# Designing a nanobody against alkylmercury lyase

The starting design is a 126-residue nanobody, and its target is an alkylmercury lyase from Streptomyces. All structures and binding changes here come from computation, not from lab measurements.

Target sequence: MNQPETTTRITVLTVPGCPNAPLVRVRIATALAGRTVPVDRVEVPDEEEAVRRGMNGSPAVLVNGTDPFAEPGVRPSLSCRLYRHADGTTDGAPTVADLRRALAASGPAGTPGEG

Starting nanobody: QVQLQESGGGLVQPGSSLRLSCAASGFTFSKYFMHWVRQAPGKGPEWVSIITPKGDLSNYATSVKGRFSISRDNPSKTLYLQMNSLRPEDSAVYYCARELDGFPVFTAELYDLDYRGQGTQVTVSS

Here is the predicted structure of the unmutated complex.
């Protein structure tokens, strides 16, 4: 039988030794708040793999295979990625709030109908 | 074999503080993200906090943020949870947990794990 369409998956793409990998992992754990969501970790060692995986700088977060934080015109790269936040601050990972919005927008609605 | 032993719980009044400890052995403690989770009677487990392997980044569930502080001492292989301004709703058995397969930490394995101890009881009564 086919896989359930309601399963959300997160993929974290980083270059080896990415200094912001711990930050993005802490924020993902917080955004999930104990929800059971598969989270894959993929190291991306070169530009060919960055293109194949769609890593638009490190770290990247894919929700169901799509980078919800990609800006128009961005290209895959191994470079350090900076995320601009709604409050005007910038650092190396999406905020917890942005991750929650991306999860709500991309995954199945909460139980019966809406979340 | 992996062992985690929690301690430091007790019966306290609302507004009190407690410091929980978790002694780890049988694995390279400094390589793992560590968590605190808690479980009140008749409830499912509730994630409380996460800390990075180096101890330099942490975060908390909304219900405890600003009151609880997670820390670790890698040389002594010990994880801590400082709990301030305790409330009756914080009453639970508290467990430390090692992150096994990245996120999320609340898999069926967490409930059946060799990777958590027997827990330490915190009771906050008015």
């Amino acid at each position: 039988m086919n896989q359930p369409e309601t399963t959300t998956r997160i993929t974290v793409l980083t270059v080896p030794g990415c200094p912001n990998a711990p930050l993005v992992r802490v924020r993902i754990a917080t955004a999930l708040a104990g929800r059971t969501v598969p989270v894959d970790r993929v190291e991306v060692p070169d530009e060919e793999e960055a293109v194949r995986r769609g890593m638009n700088g490190s770290p990247a977060v894919l929700v169901n295979g799509t980078d919800p934080f990609a800006e128009p015109g961005v290209r895959p790269s191994l470079s350090c990625r900076l995320y601009r936040h709604a409050d005007g601050t910038t650092d190396g990972a999406p905020t917890v709030a942005d991750l929650r919005r991306a999860l709500a927008a991309s995954g199945p609605a909460g139980t019966p109908g809406e979340g | 074999q992996v062992q985690l032993q929690e301690s430091g719980g007790g019966l306290v009044q609302p507004g009190s503080s407690l410091r929980l400890s978790c002694a780890a052995s049988g694995f390279t403690f400094s390589k793992y993200f560590m968590h605190w989770v808690r479980q009140a009677p008749g409830k499912g487990p509730e994630w409380v906090s996460i800390i990075t392997p180096k101890g330099d980044l942490s975060n908390y569930a909304t219900s405890v943020k600003g009151r609880f502080s997670i820390s670790r001492d890698n040389p002594s292989k010990t994880l801590y949870l400082q709990m301030n301004s305790l409330r009756p709703e914080d009453s639970a058995v508290y467990y430390c947990a090692r992150e096994l397969d990245g996120f999320p930490v609340f898999t069926a394995e967490l409930y059946d794990l060799d990777y958590r101890g027997q827990g330490t009881q915190v009771t906050v009564s008015s």

Residues are numbered sequentially along each chain, without an antibody numbering scheme. The nanobody sits mainly against a target helix. F33 in CDR1, its first binding loop, rests on target P22 and R25, while framework W47 meets target T30 and A33. In CDR2, I50 touches target V26, L57 covers target P22 and L23, and N59 hydrogen-bonds to target T30.

In CDR3, E99 forms a salt bridge with target R25. Binder F103 lies against the same arginine and makes a backbone hydrogen bond with target V39. Binder P104 and F106 touch target V37 and G34, respectively.

1. As a result of N59L/F103L, predicted affinity falls sharply, and the start remains the working design. Leucine cannot make N59's side-chain hydrogen bond to target T30, and it lacks the flat ring that F103 lays against target R25. Either loss could matter, but the candidate has no reliable pose to inspect.

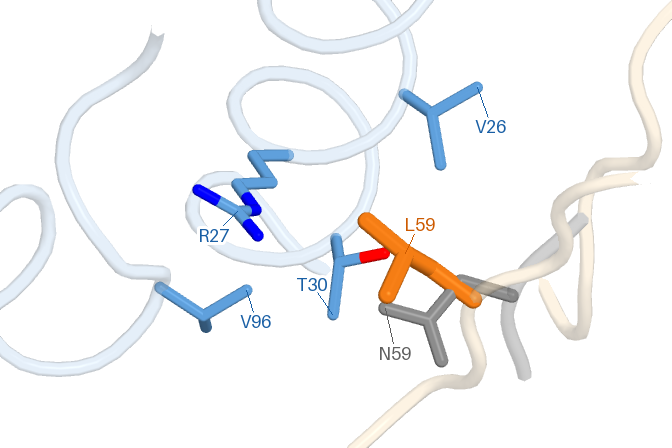
N59L near target V26, R27 and T30, with the old side chain gray, the new one orange and target residues blue. Throughout, dashed lines are the polar contacts of just the one model drawn; the text follows the consensus of the predictions, so the two can differ.

2. Judged against the working design, F33M/G102L/F103W leaves predicted binding about the same and is not kept. In a shifted pose, M33 holds on to target R25 but loses P22, and L102 gives up glycine's faint contacts. W103 lies against target R25 and R41 without the backbone bond to V39, so gains and losses may balance.

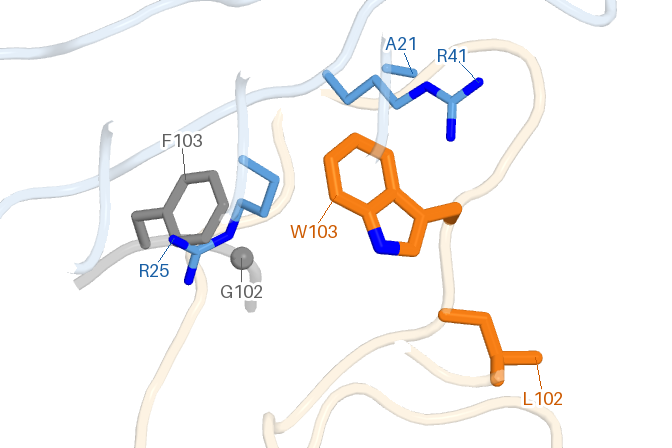
F103W and G102L near target A21, R25 and R41, with the old binder laid onto the new pose.

3. For the binder carrying L57V/F103Y/Y111D, predicted association is strongly disfavored. Valine may be too short to cover target P22 and L23 as L57 does, and tyrosine adds a hydroxyl to the ring beside target R25. Binder Y111 has no stable contact to lose. Without a dependable new pose, the cause stays open.

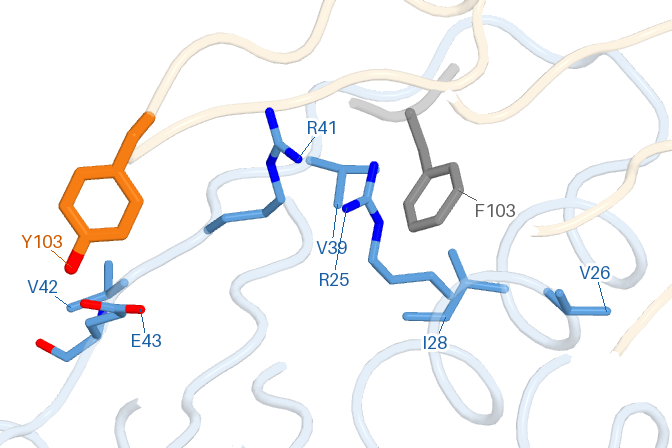
F103Y near target R25, V39 and R41, with the candidate laid onto the earlier pose.

4. The interface after I50N/D101G is predicted to be far less stable, and its geometry is uncertain. Asparagine puts a polar amide where I50 meets hydrophobic target V26, plausibly a poor trade. Removing binder D101 also takes away a negative charge that grazes target R41.

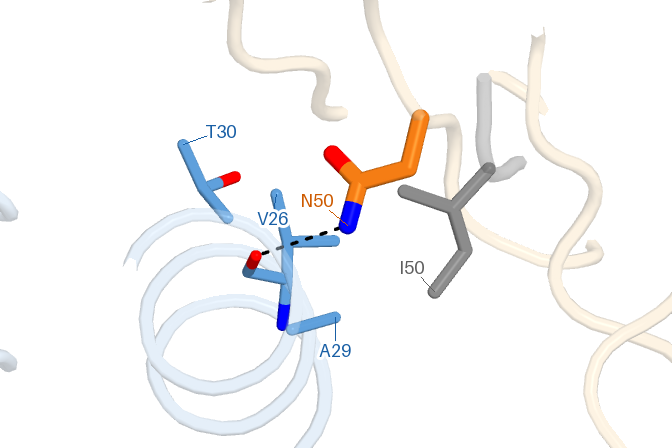
I50N beside target V26, A29 and T30.

5. With F33L/P104G/F106Y, predicted affinity is reduced. The replacements remove the ring on target P22 and R25, remove the proline on target V37, and add a hydroxyl near target G34. The candidate cannot be placed with confidence, and the three effects cannot be separated.

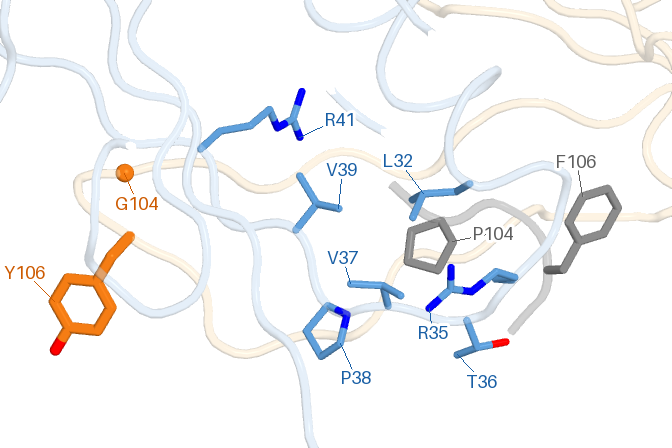
F106Y and P104G near target R35, V37 and V39, with the candidate laid onto the earlier pose.

6. Compared with the working design, F103Y/D112N brings essentially no change in predicted binding and is set aside. The pose shifts, and Y103 loses phenylalanine's hold on target R25 and V39. Binder position 112 has no lasting contact in either form. The contacts do not explain why the loss is tolerated.

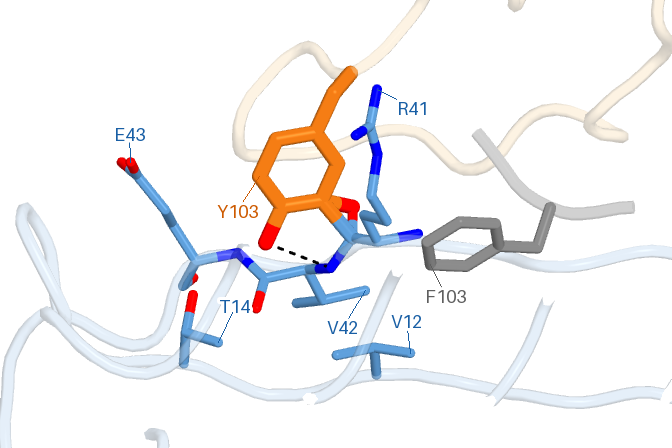
F103Y near target V12, R41 and E43, with the old binder laid onto the new pose.

7. For the nanobody with I50M/N59W, modelled association is much less favorable, and no convincing pose emerges. A longer, flexible methionine replaces the branched side chain on target V26, while a bulky indole replaces the amide bonded to target T30. Crowding along the helix is one possible reason.

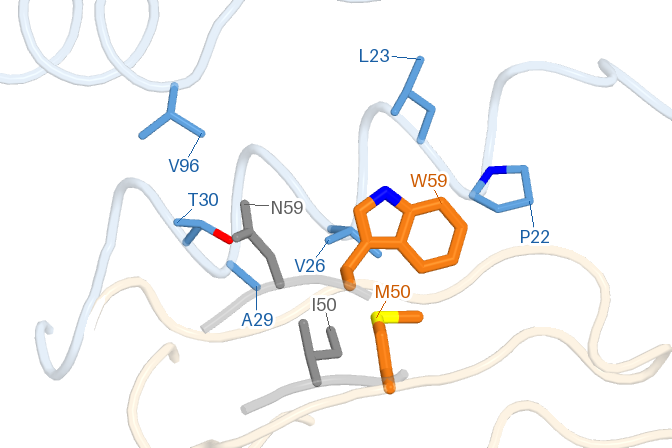
N59W and I50M near target V26, A29 and T30.

8. After I50L/F106R, the interface is expected to be far less stable. Leucine stays hydrophobic but changes the shape offered to target V26, and arginine puts a charge where F106 meets target G34. With no trustworthy pose, even the conservative replacement remains a suspect.

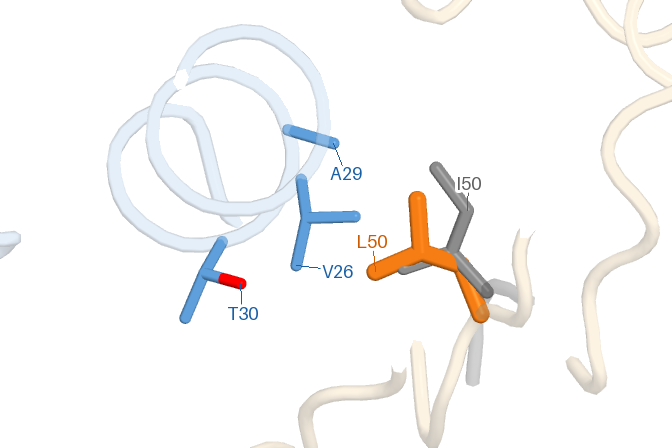
I50L beside target V26, A29 and T30.

9. As a result of T52W/N59M/G102W, much of the predicted affinity is lost. Binder T52 only brushes target P22 and V26, as G102 does target R25 and R41, but that need not mean there is room for tryptophan. Methionine also removes the amide bonded to target T30. The new arrangement is unresolved.

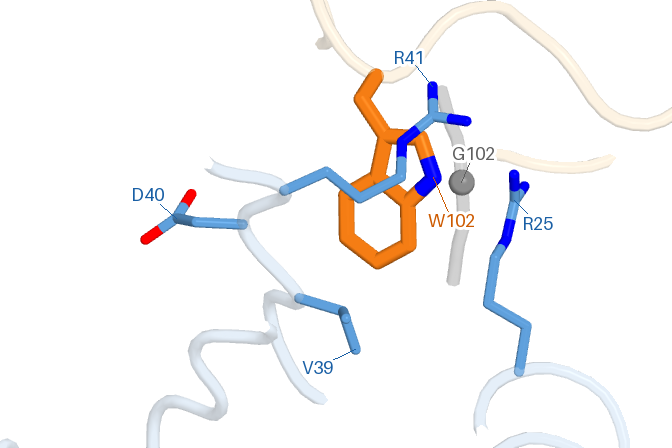
G102W near target R25, D40 and R41, with the candidate laid onto the earlier pose.

10. Judged against the working design, still the starting sequence, L100P/P104G improves predicted binding and is carried forward. Neither new residue steadily touches the target, and P104's contact with target V37 disappears, but binder F103 gains one with target V12. Proline restricts a backbone and glycine frees it, so the benefit may come from reshaping CDR3.

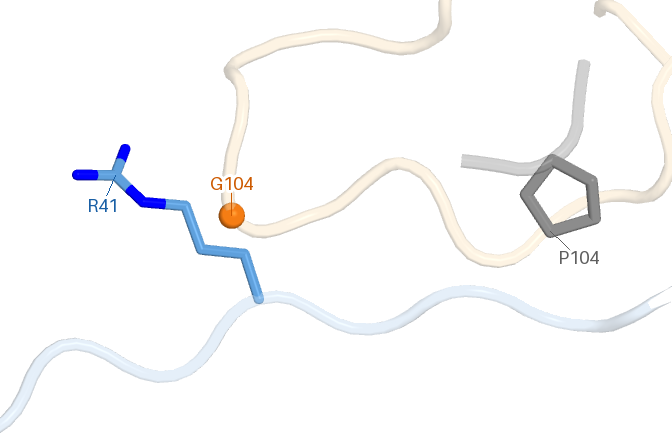
P104G near target R41, with the old binder laid onto the new pose.

11. For the binder carrying E99R/F106V, predicted association is heavily disfavored, with no reliable pose. E99R turns the salt-bridge partner of target R25 into a like charge, which probably repels it. Valine also offers less surface than F106, which in the working design now rests on target R25 and V39.

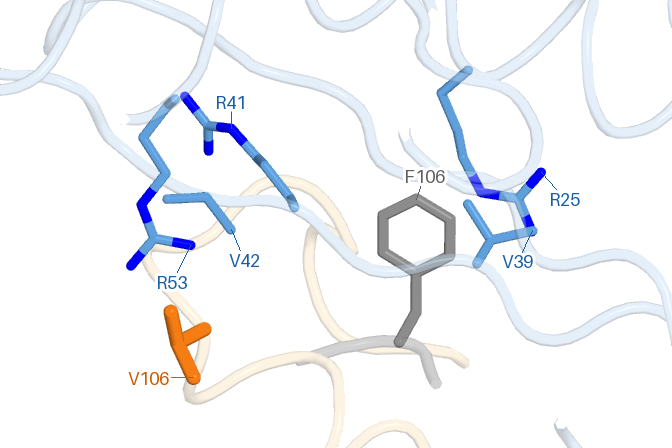
F106V near target R25, V39 and R41, with the candidate laid onto the earlier pose.

12. The interface after A108L/E109G/L110F is predicted to be far more stable, and this becomes the working design. L108 reaches target A29, where alanine made no steady contact. G109 skims target G34 and R35, while F110 has no regular partner. As the pose shifts, binder E99 gains a salt bridge to target R41, and the backbones of P100 and G102 hydrogen-bond to that arginine too. Binder F103 leaves target V12, and both F103 and F106 leave target R25. The new network plausibly outweighs these losses, though no single replacement can take the credit.

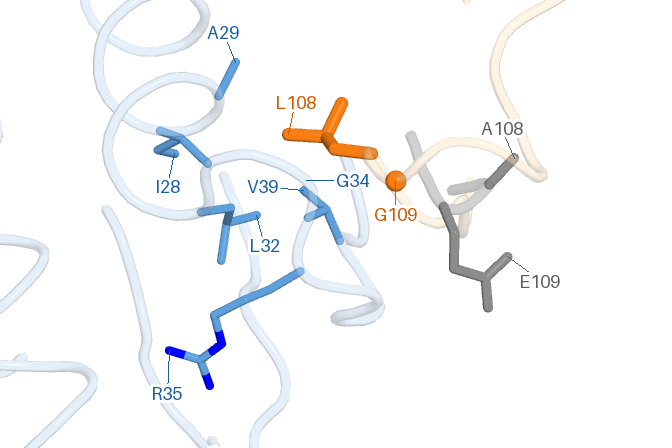
A108L and E109G near target A29, G34 and R35, with the old binder laid onto the new pose.

13. With P100W/F106L, computed affinity drops steeply. W100 keeps the backbone bond to target R41. However, F106 lies against target V39 and R41 and bonds to the V39 backbone, whereas L106 only grazes V39 and D40. Binder L108 also loses target A29. The aromatic ring may help seat the loop, although losing proline's rigidity could contribute.

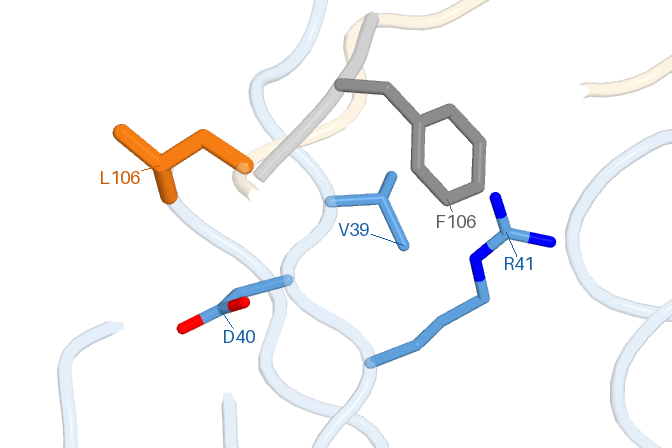
F106L beside target V39, D40 and R41.

14. Relative to the working design, F103W/G104P/G109M greatly diminishes predicted binding. Binder position 103 moves from target R41, V42 and E43 to V12, A21, R25 and R41, and M109 merely brushes target T36. G104's backbone bond to target R41 vanishes, along with the links from binder E99, P100 and G102 to that residue. Proline has no backbone NH and cannot bend like glycine, which could explain the disruption.

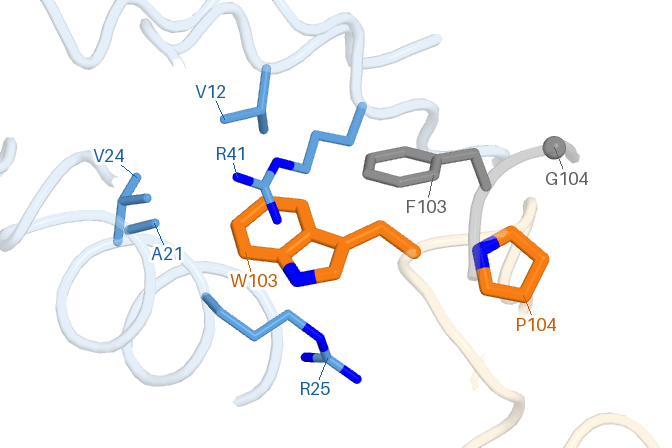
F103W and G104P near target V12, A21, R25 and R41, with the old binder laid onto the new pose.

15. For the binder carrying F33L/V105T, predicted association is less favorable. T105 trades valine's contacts with target R9 and D40 for a hydrogen bond to D40. L33 keeps target R25 but loses P22 and V26, and binder L108 comes away from target A29. Thinner coverage of the helix is a likely cost.

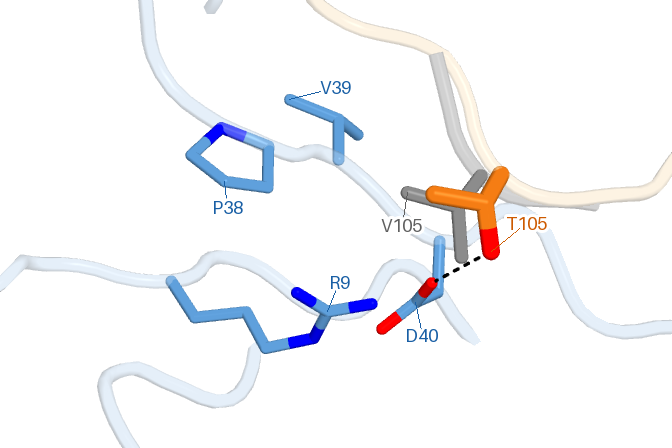
V105T near target R9, P38, V39 and D40.

16. The interface after T52D/V105T is predicted to be more stable, and both replacements are kept. T105 again hydrogen-bonds to target D40, while D52, like the threonine before it, only grazes target P22 and V26. Binder L57 regains contact with target P22, and N59 loses its hydrogen bond to target T30. Since the previous candidate shares V105T, the difference between them lies in keeping F33, adding D52, or both.

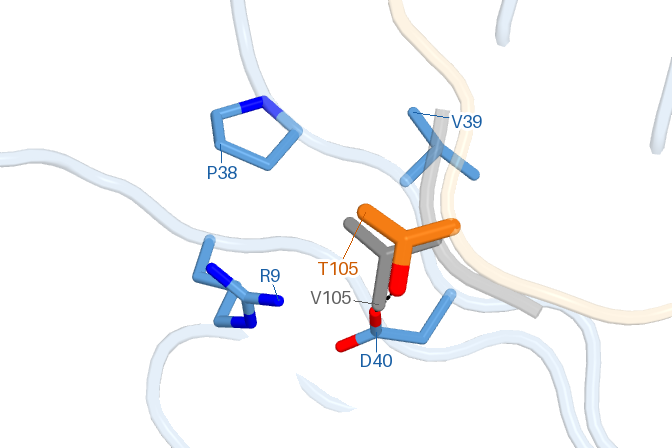
V105T beside target R9, P38, V39 and D40.

The best design overall is candidate 16, which carries T52D/L100P/P104G/V105T/A108L/E109G/L110F. It has a confidently modelled interface and is predicted to bind far better than the start.

Final sequence: QVQLQESGGGLVQPGSSLRLSCAASGFTFSKYFMHWVRQAPGKGPEWVSIIDPKGDLSNYATSVKGRFSISRDNPSKTLYLQMNSLRPEDSAVYYCAREPDGFGTFTLGFYDLDYRGQGTQVTVSS

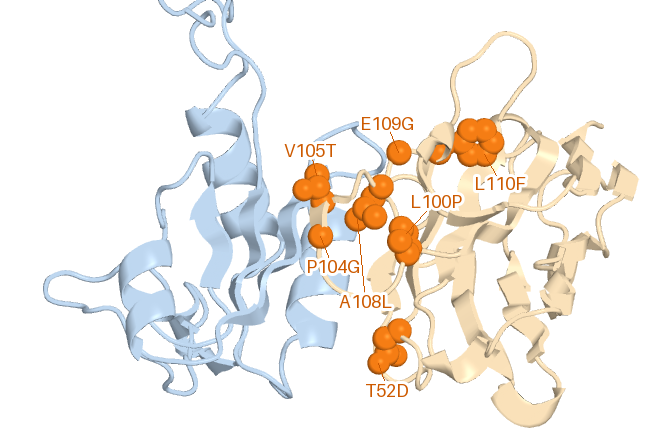
The final complex, with the target pale blue, the binder pale orange and side chains that differ from the start as orange spheres.

On the target helix, the predictions favor a mostly hydrophobic cover: aromatic F33 over target P22, R25 and V26, W47 over target T30 and A33, and aliphatic I50, L57 and L108 on target V26, L23 and A29, respectively. Binder N59 stays against target T30, though its hydrogen bond appears dispensable.

Along the target strand from V39 to E43, they favor a CDR3 that can bond through its backbone. Binder P100, G102 and G104 engage target R41 this way, while acidic E99 bridges target R25 and R41. Phenylalanines at binder positions 103 and 106 lie against the strand, with F106 also bonding to the backbone of target V39, and small, polar T105 suits target D40.

The predictions argue against a positive charge at binder position 99, proline at 104, leucine at 33, smaller aliphatic residues at 106, and the replacements tried at 50 and 59. Each of these comes with other changes, so the warnings are inferences from combinations.